A lone tryptophan, the only one in its sequence, sat among aliphatic and charged side chains on a largely helical face of the target, a Plasmodium RESA N-terminal domain-containing protein. The structures and binding effects described here were inferred by computation, and none was observed in an experiment.

Target: MHFRIKDVNRNSQKNYSSMTSEERLNLRKRIIQDALTFAYNISYSNFSNYQYFSPMYASSTEELKKLEILMKKIKLDNSKKEQMIKLARQNISPYYFPFSNMYSEGELKYFEKCIVPYVKAQEKVEQIHKDLFSAYQNYVIYNNIYELWTEELESLDKSILFDAYRNKVKVQK

Starting design, a 68-residue minibinder: MKERVKSKIAEAFRRNIDSGSAREVFDELMDIIAEAYGSLSPEDNAEVLDTLGRLVFALRKIHSEREE

Predicted structure:
Amino acid sequence: MHFRIKDVNRNSQKNYSSMTSEERLNLRKRIIQDALTFAYNISYSNFSNYQYFSPMYASSTEELKKLEILMKKIKLDNSKKEQMIKLARQNISPYYFPFSNMYSEGELKYFEKCIVPYVKAQEKVEQIHKDLFSAYQNYVIYNNIYELWTEELESLDKSILFDAYRNKVKVQK
Amino acid sequence: MKERVKSKIAEAFRRNIDSGSAREVFDELMDIIAEAYGSLSPEDNAEVLDTLGRLVFALRKIHSEREE
Repeated sequence: MHFRIKDVNRNSQKNYSSMTSEERLNLRKRIIQDALTFAYNISYSNFSNYQYFSPMYASSTEELKKLEILMKKIKLDNSKKEQMIKLARQNISPYYFPFSNMYSEGELKYFEKCIVPYVKAQEKVEQIHKDLFSAYQNYVIYNNIYELWTEELESLDKSILFDAYRNKVKVQK
Repeated sequence: MKERVKSKIAEAFRRNIDSGSAREVFDELMDIIAEAYGSLSPEDNAEVLDTLGRLVFALRKIHSEREE
């Protein structure tokens, strides 16, 4: 009993060039069936990821909308909002000079309580959207590759049937 | 050994890209894969088949878009 012995001589005897026409068609069929299984598994994995990210996208978008409403209510003019948003995206604190001189203590609290959470929510939505879109794209690609292999299997089965019929006619004559 | 098969696929693809027939490209690439199939691990065979599928899908998409 053995699990890892390779039979090099058997592999040499089954070289593609030494195969009969029937053996070559059957090998192609097995290869296409393996390709179908592979494409299906990848397509299914990406469909599962799409289902996983879809509710996360909806939830994160809802959170962002709440923070957008909050951002409209804070007492900070638009140019200061825009500046603080840039600082939060770059992970720069407005508590240090020279920015600390540009804002009141109350305005600096808006950065921590409102601006940072808003920027983080934007980044979260953007990342989940990228993951959702990637899963969708790969699902579509591999579903189409699955359809390609299905078409090739159907075409190959027709060729196998035609070859078998032709050999029957030859024998009967 | 998968690198030799992938190189042969790339060469056959380049020779046939202007043929205008995804069928001819597919058939030639399938013969290349079939010759190596027994010599490659299951994981290497899967990678090679993924490459073939993606190339033929891309060709069919390009030809379909030009006919519309």

The binder's second helix lay against the target's Tyr16, Arg28, Ile31 and Asp34, and its third against Phe38, Tyr142 and Leu148. Both reached the tryptophan, Trp149, and nearby Glu152. Each mutant was built on the reference, the best design up to that point, which was initially the starting design.

With R54N, binding to the target was predicted to be poorer, and the reference stood. In the third helix, arginine and asparagine each hydrogen-bonded to the target's Tyr142, so the contacts did not explain the decline. Arginine's length or charge may have mattered.

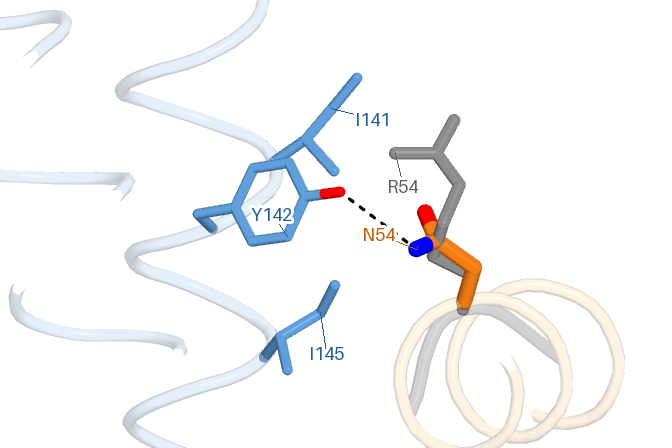
R54N beside the target's Ile141, Tyr142 and Ile145, with the old side chain gray, the new one orange and target residues blue. In every panel, a dashed line is a polar contact in that particular model; only those that persist from model to model count as bonds in the text.

The next mutant, R23N with A46T, brought no predicted change from the reference and was not kept. In the second helix, Asn23 only grazed the target's Glu152, with which arginine had formed a salt bridge. In the third, Thr46 rested on the target's Phe38 as alanine had. The bridge appeared dispensable.

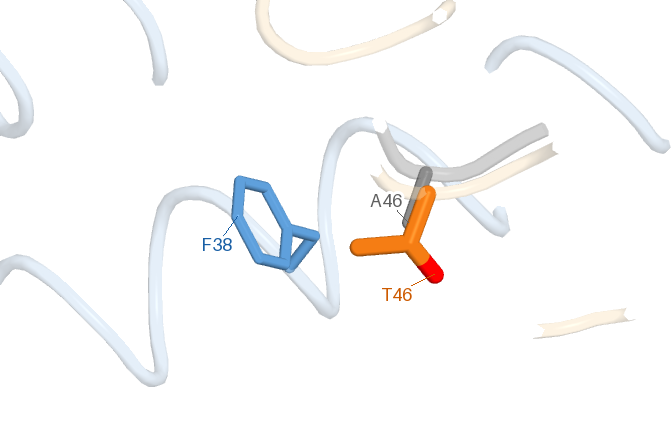
A46T next to the target's Phe38.

The binder was then altered by Y37F, and its modelled grip loosened greatly. Tyr37, in the second helix, had leaned on the target's Ile31 and hydrogen-bonded to Asp34; the mutant could not be placed reliably. Since phenylalanine lacks only the hydroxyl, that bond was probably an anchor. Tyrosine stayed.

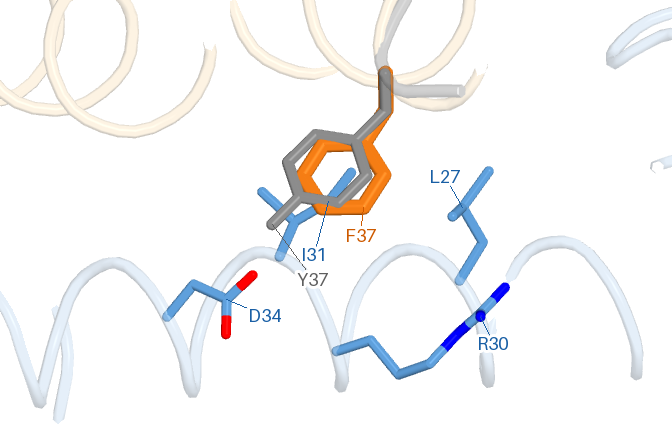
Y37F among the target's Leu27, Arg30, Ile31 and Asp34.

After M30F, the complex was expected to form about as readily, so methionine stayed. The ring kept Met30's packing against the target's Arg28, Ile31 and Trp149 and added Ile32. However, the binder's Asp27 lost its salt bridge and backbone hydrogen bond to the target's Arg28, perhaps offsetting the extra packing.

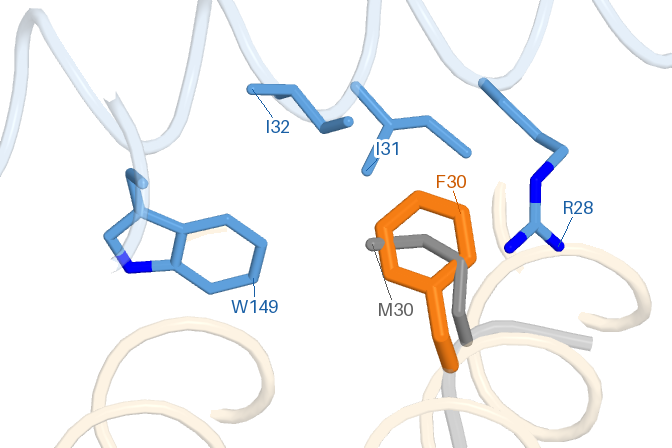
M30F with the target's Arg28, Ile31, Ile32 and Trp149.

Given R23L and E35F, the binder was predicted to bind far worse, and both were dropped. Leu23 gave up the bridge to the target's Glu152, and Phe35 scarcely met Tyr16, against which glutamate had packed. The target's Glu152 also lost its bridge to the binder's Arg60 and lay near the binder's like-charged Asp27. Repulsion may have contributed, but neither replacement could be singled out.

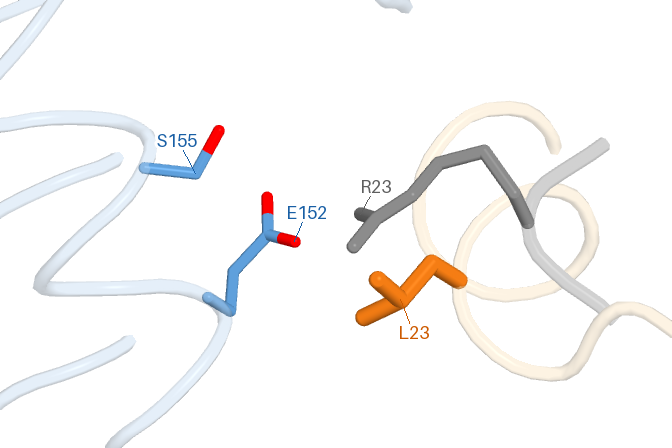
R23L near the target's Glu152 and Ser155.

With R23Q, binding was likely to be comparable, and the reference was retained. Glutamine exchanged the salt bridge to the target's Glu152 for a hydrogen bond, again suggesting that this position needed no positive charge.

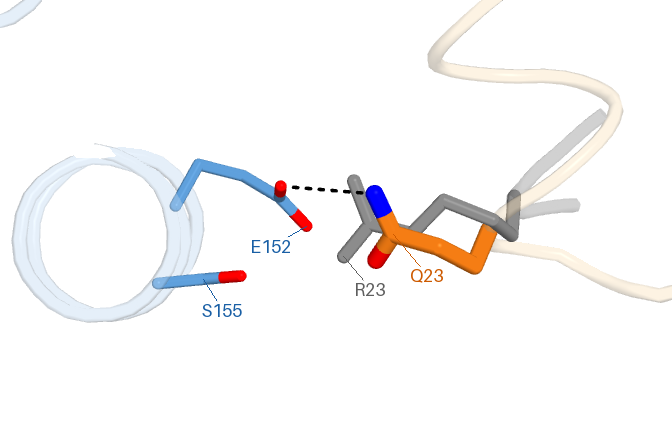
R23Q near the target's Glu152 and Ser155.

S39R amounted to no computed change from the reference and was set aside. Ser39, in the second helix, had no lasting target contact. Arginine reached the target's Arg10 and Asn11, while the binder's Arg54 settled against Tyr142. Flexible contacts at the rim, one between like charges, presumably offered little.

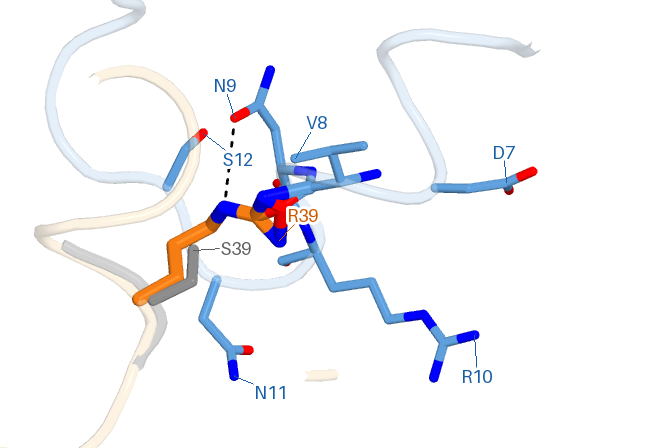
S39R by the target's Arg10 and Asn11, with the old binder laid onto the new pose.

The third helix was altered by G53S and F57W, which left the predicted grip about as it was. Where glycine had hardly touched the target, Ser53 packed against Ile145 and hydrogen-bonded to Trp149. The binder's Trp57 met the target's Asn144, as phenylalanine had. Packing grew elsewhere, but the binder's Asp50 no longer packed on the target's Tyr142, so gains and losses may have cancelled. Neither replacement was kept.

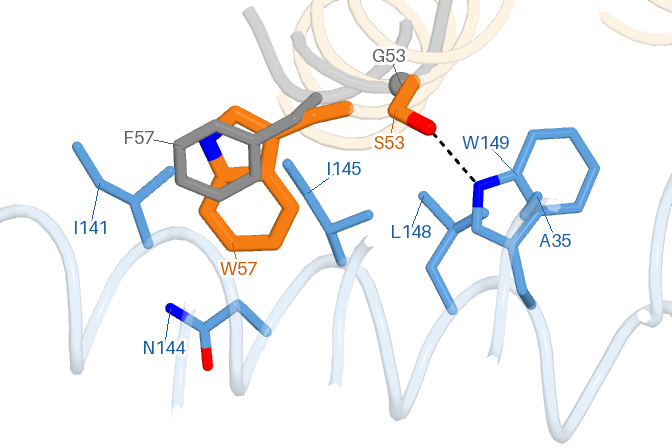
G53S and F57W facing the target's Asn144, Ile145, Leu148 and Trp149.

After D31N and A46Y, the complex was expected to form less readily, and the pair was discarded. The binder's Asp31 had packed against and hydrogen-bonded to the target's Tyr16, and formed a salt bridge with Arg28; neutral asparagine merely brushed both. The binder's Tyr46 kept the contact with the target's Phe38 and added Phe3. Losing the carboxylate was a plausible cause, though it was not tested alone.

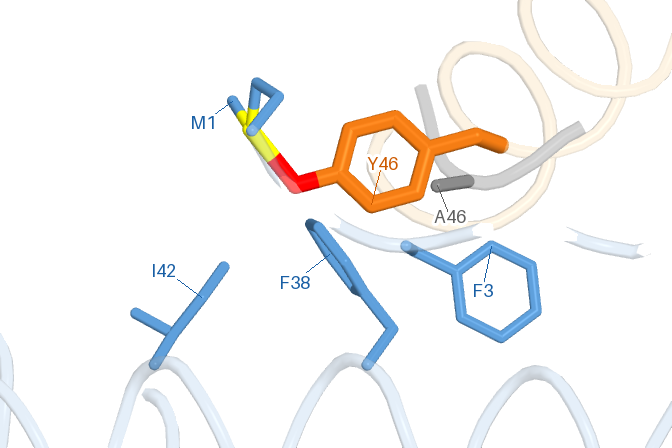
A46Y near the target's Phe3 and Phe38.

Carrying M30A and E35K, the binder was predicted to bind far worse, and the reference remained. No trustworthy pose emerged. Alanine could hardly fill methionine's place against the target's Arg28, Ile31 and Trp149, and lysine reversed the charge beside Tyr16, on a side of the site rich in arginine. Either could have been responsible.

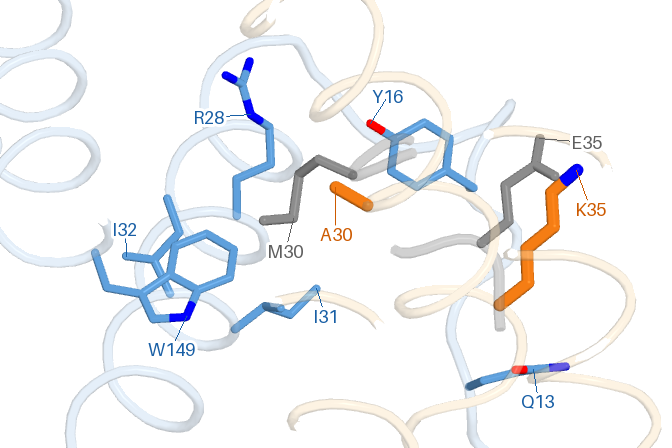
M30A and E35K with the target's Tyr16, Arg28, Ile31 and Trp149.

With F26Y and Y37S, binding was likely to be much poorer, so neither was adopted. The mutant's placement was uncertain. Phe26, in the second helix, had lain against the target's Trp149 and Glu152. Serine at binder position 37 retained a hydroxyl but lacked the ring and probably the reach to the target's Asp34. That fitted the Y37F result, leaving the effect of F26Y unresolved.

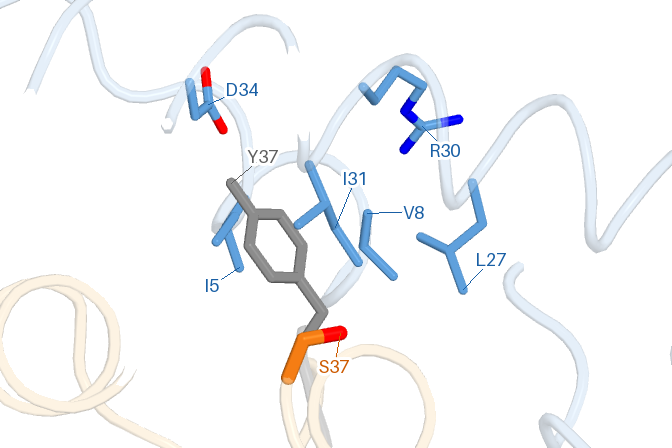
Y37S among the target's Leu27, Arg30, Ile31 and Asp34.

G38D with F57L was a predicted improvement on the reference. In the second helix, where glycine had made no steady contact, Asp38 touched the target's Ser12 and formed a salt bridge with Arg30. Leu57 kept phenylalanine's contact with the target's Asn144 and added Ile145 and Leu148, suggesting that a branched aliphatic chain fitted there better than a ring. The credit could not be divided, and both replacements entered the new reference.

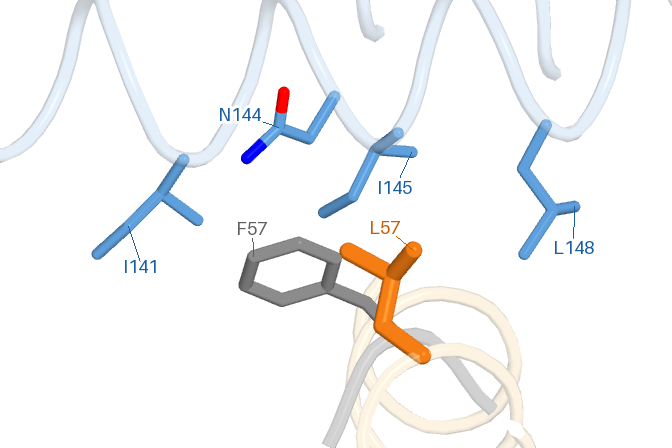
F57L against the target's Ile141, Asn144, Ile145 and Leu148.

That binder was altered by R23K and I33K, and its modelled grip stayed much the same. Lys23 did not sustain the bridge to the target's Glu152. Lys33 packed on the target's Ile31, which isoleucine had only skimmed, presumably through its hydrocarbon stem. The binder's Asp38 also lost its bridge to the target's Arg30, so that pairing may not have been essential. The mutant was not carried forward.

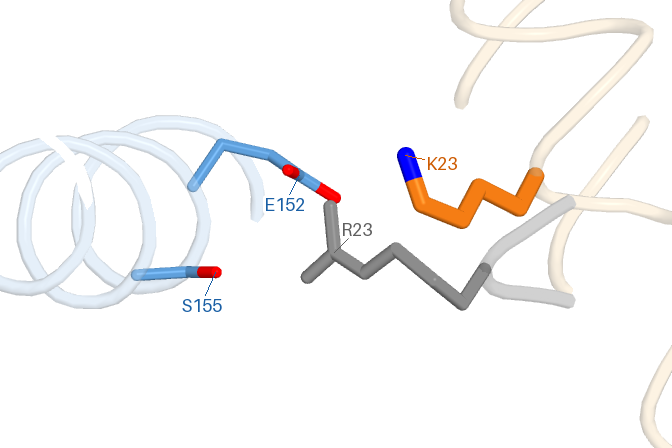
R23K near the target's Glu152 and Ser155.

After M30Q and R60M, the complex was expected to form far less readily, and both were rejected. No dependable pose was found. Glutamine put a polar amide where methionine had met the target's Ile31 and Trp149. In the third helix, methionine could not reproduce Arg60's salt bridges to the target's Glu151 and Glu152. Either loss might have sufficed.

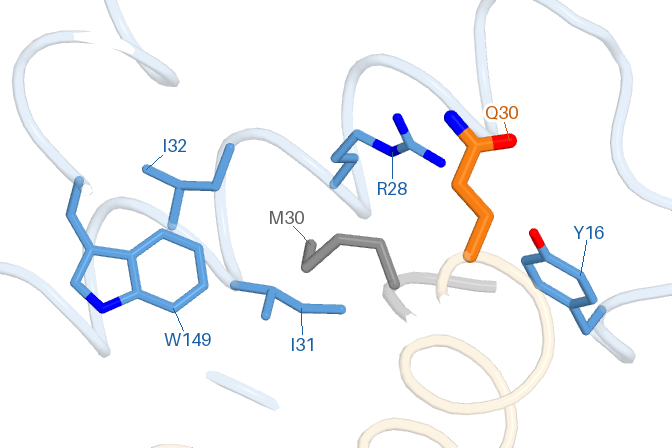
M30Q by the target's Arg28, Ile31 and Trp149, with the mutant laid onto the earlier design's pose.

Given L52F, the binder was predicted to bind better, and this mutant became the reference. Both side chains, in the third helix, packed against the target's Trp149. The binder's Met30 withdrew from that tryptophan, and its Leu49 from the target's Ile31. The contacts alone did not account for the gain, but a broader aromatic surface may have suited the indole better.

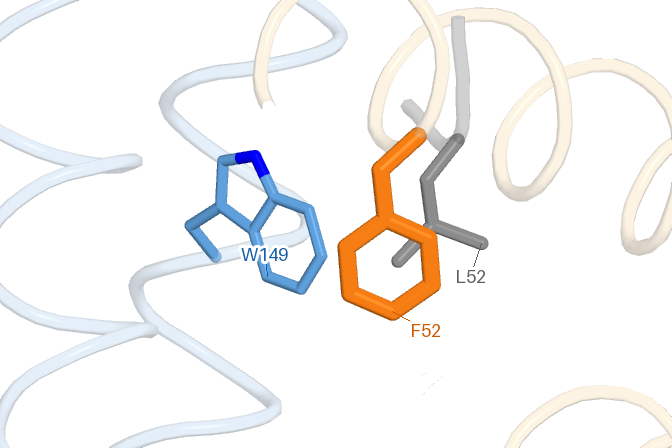
L52F against the target's Trp149.

With F26W and D50W, binding was likely to be much poorer, and the reference held. Trp26 met the target's Trp149 and Glu152, as phenylalanine had. Trp50 still touched the target's Tyr142 but lost aspartate's hydrogen bond to it and the packing on Phe38. That loss, or crowding by either bulky ring, could have explained the fall.

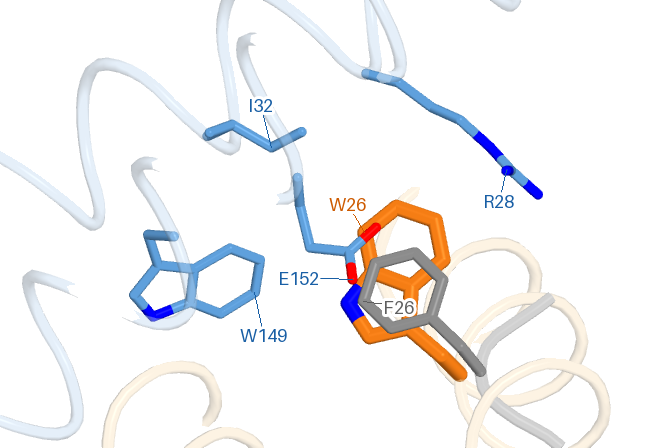
F26W with the target's Arg28, Ile32, Trp149 and Glu152.

A34I with E35N was a predicted regression from the reference and was not kept. The binder's Ala34, by then touching the target's Tyr16 and Leu27, became an isoleucine against Leu27, Arg28 and Ile31. Asn35 left the target's Tyr16 to hydrogen-bond with Arg24. The binder's Asp31 gained a bridge to that arginine but also lost Tyr16, whose release may have outweighed the new contacts.

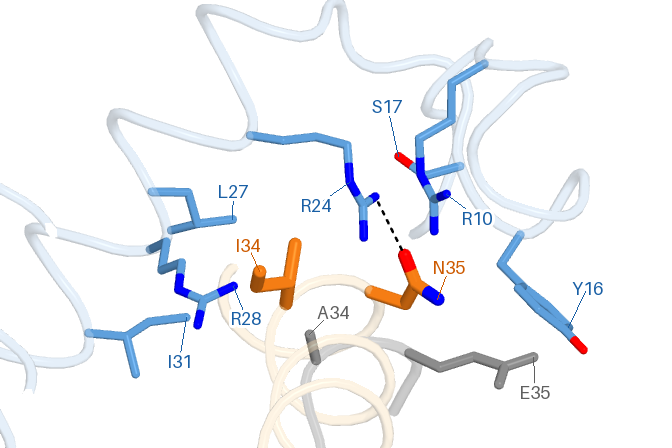
A34I and E35N among the target's Tyr16, Arg24, Leu27, Arg28 and Ile31.

The best design overall combined G38D, L52F and F57L. It was predicted to bind far better than the starting design, with a confidently modelled interface.

Final design: MKERVKSKIAEAFRRNIDSGSAREVFDELMDIIAEAYDSLSPEDNAEVLDTFGRLVLALRKIHSEREE

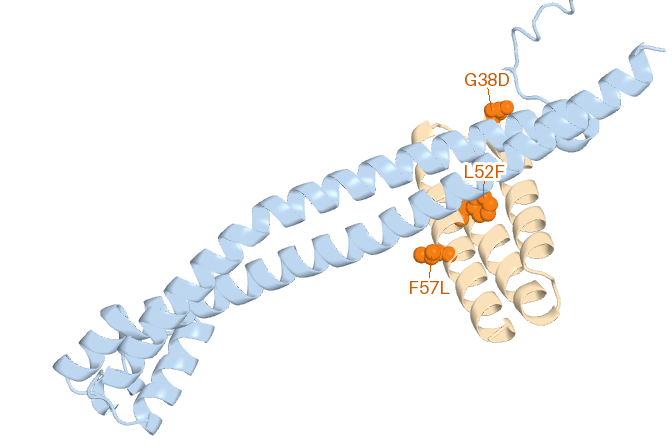
The whole final complex, with the target pale blue, the binder pale orange and side chains that differ from the start as orange spheres.

The predictions favored a nonpolar center bordered by specific polar contacts. The clearest single-replacement evidence supported the binder's Tyr37, its hydroxyl reaching the target's Asp34; Phe52 against the target's Trp149; and Arg54 beside the target's Tyr142. Binder position 30 accepted methionine or phenylalanine, while position 23 tolerated several polar side chains.

Paired replacements gave weaker support for the binder's Leu57 against the target's Ile145, Phe26 against Trp149, and small Ala34 with Glu35 beside Tyr16. They also favored acidic binder residues at 31, 38 and 50, facing the target's Arg28, Arg30 and Tyr142 respectively, and the binder's Arg60 facing the target's Glu151 and Glu152. The changes to avoid, on these predictions, were removing the hydroxyl or ring at binder position 37, making position 30 small or polar, placing tryptophans at 26 and 50 together, and pulling away from the target's Tyr16.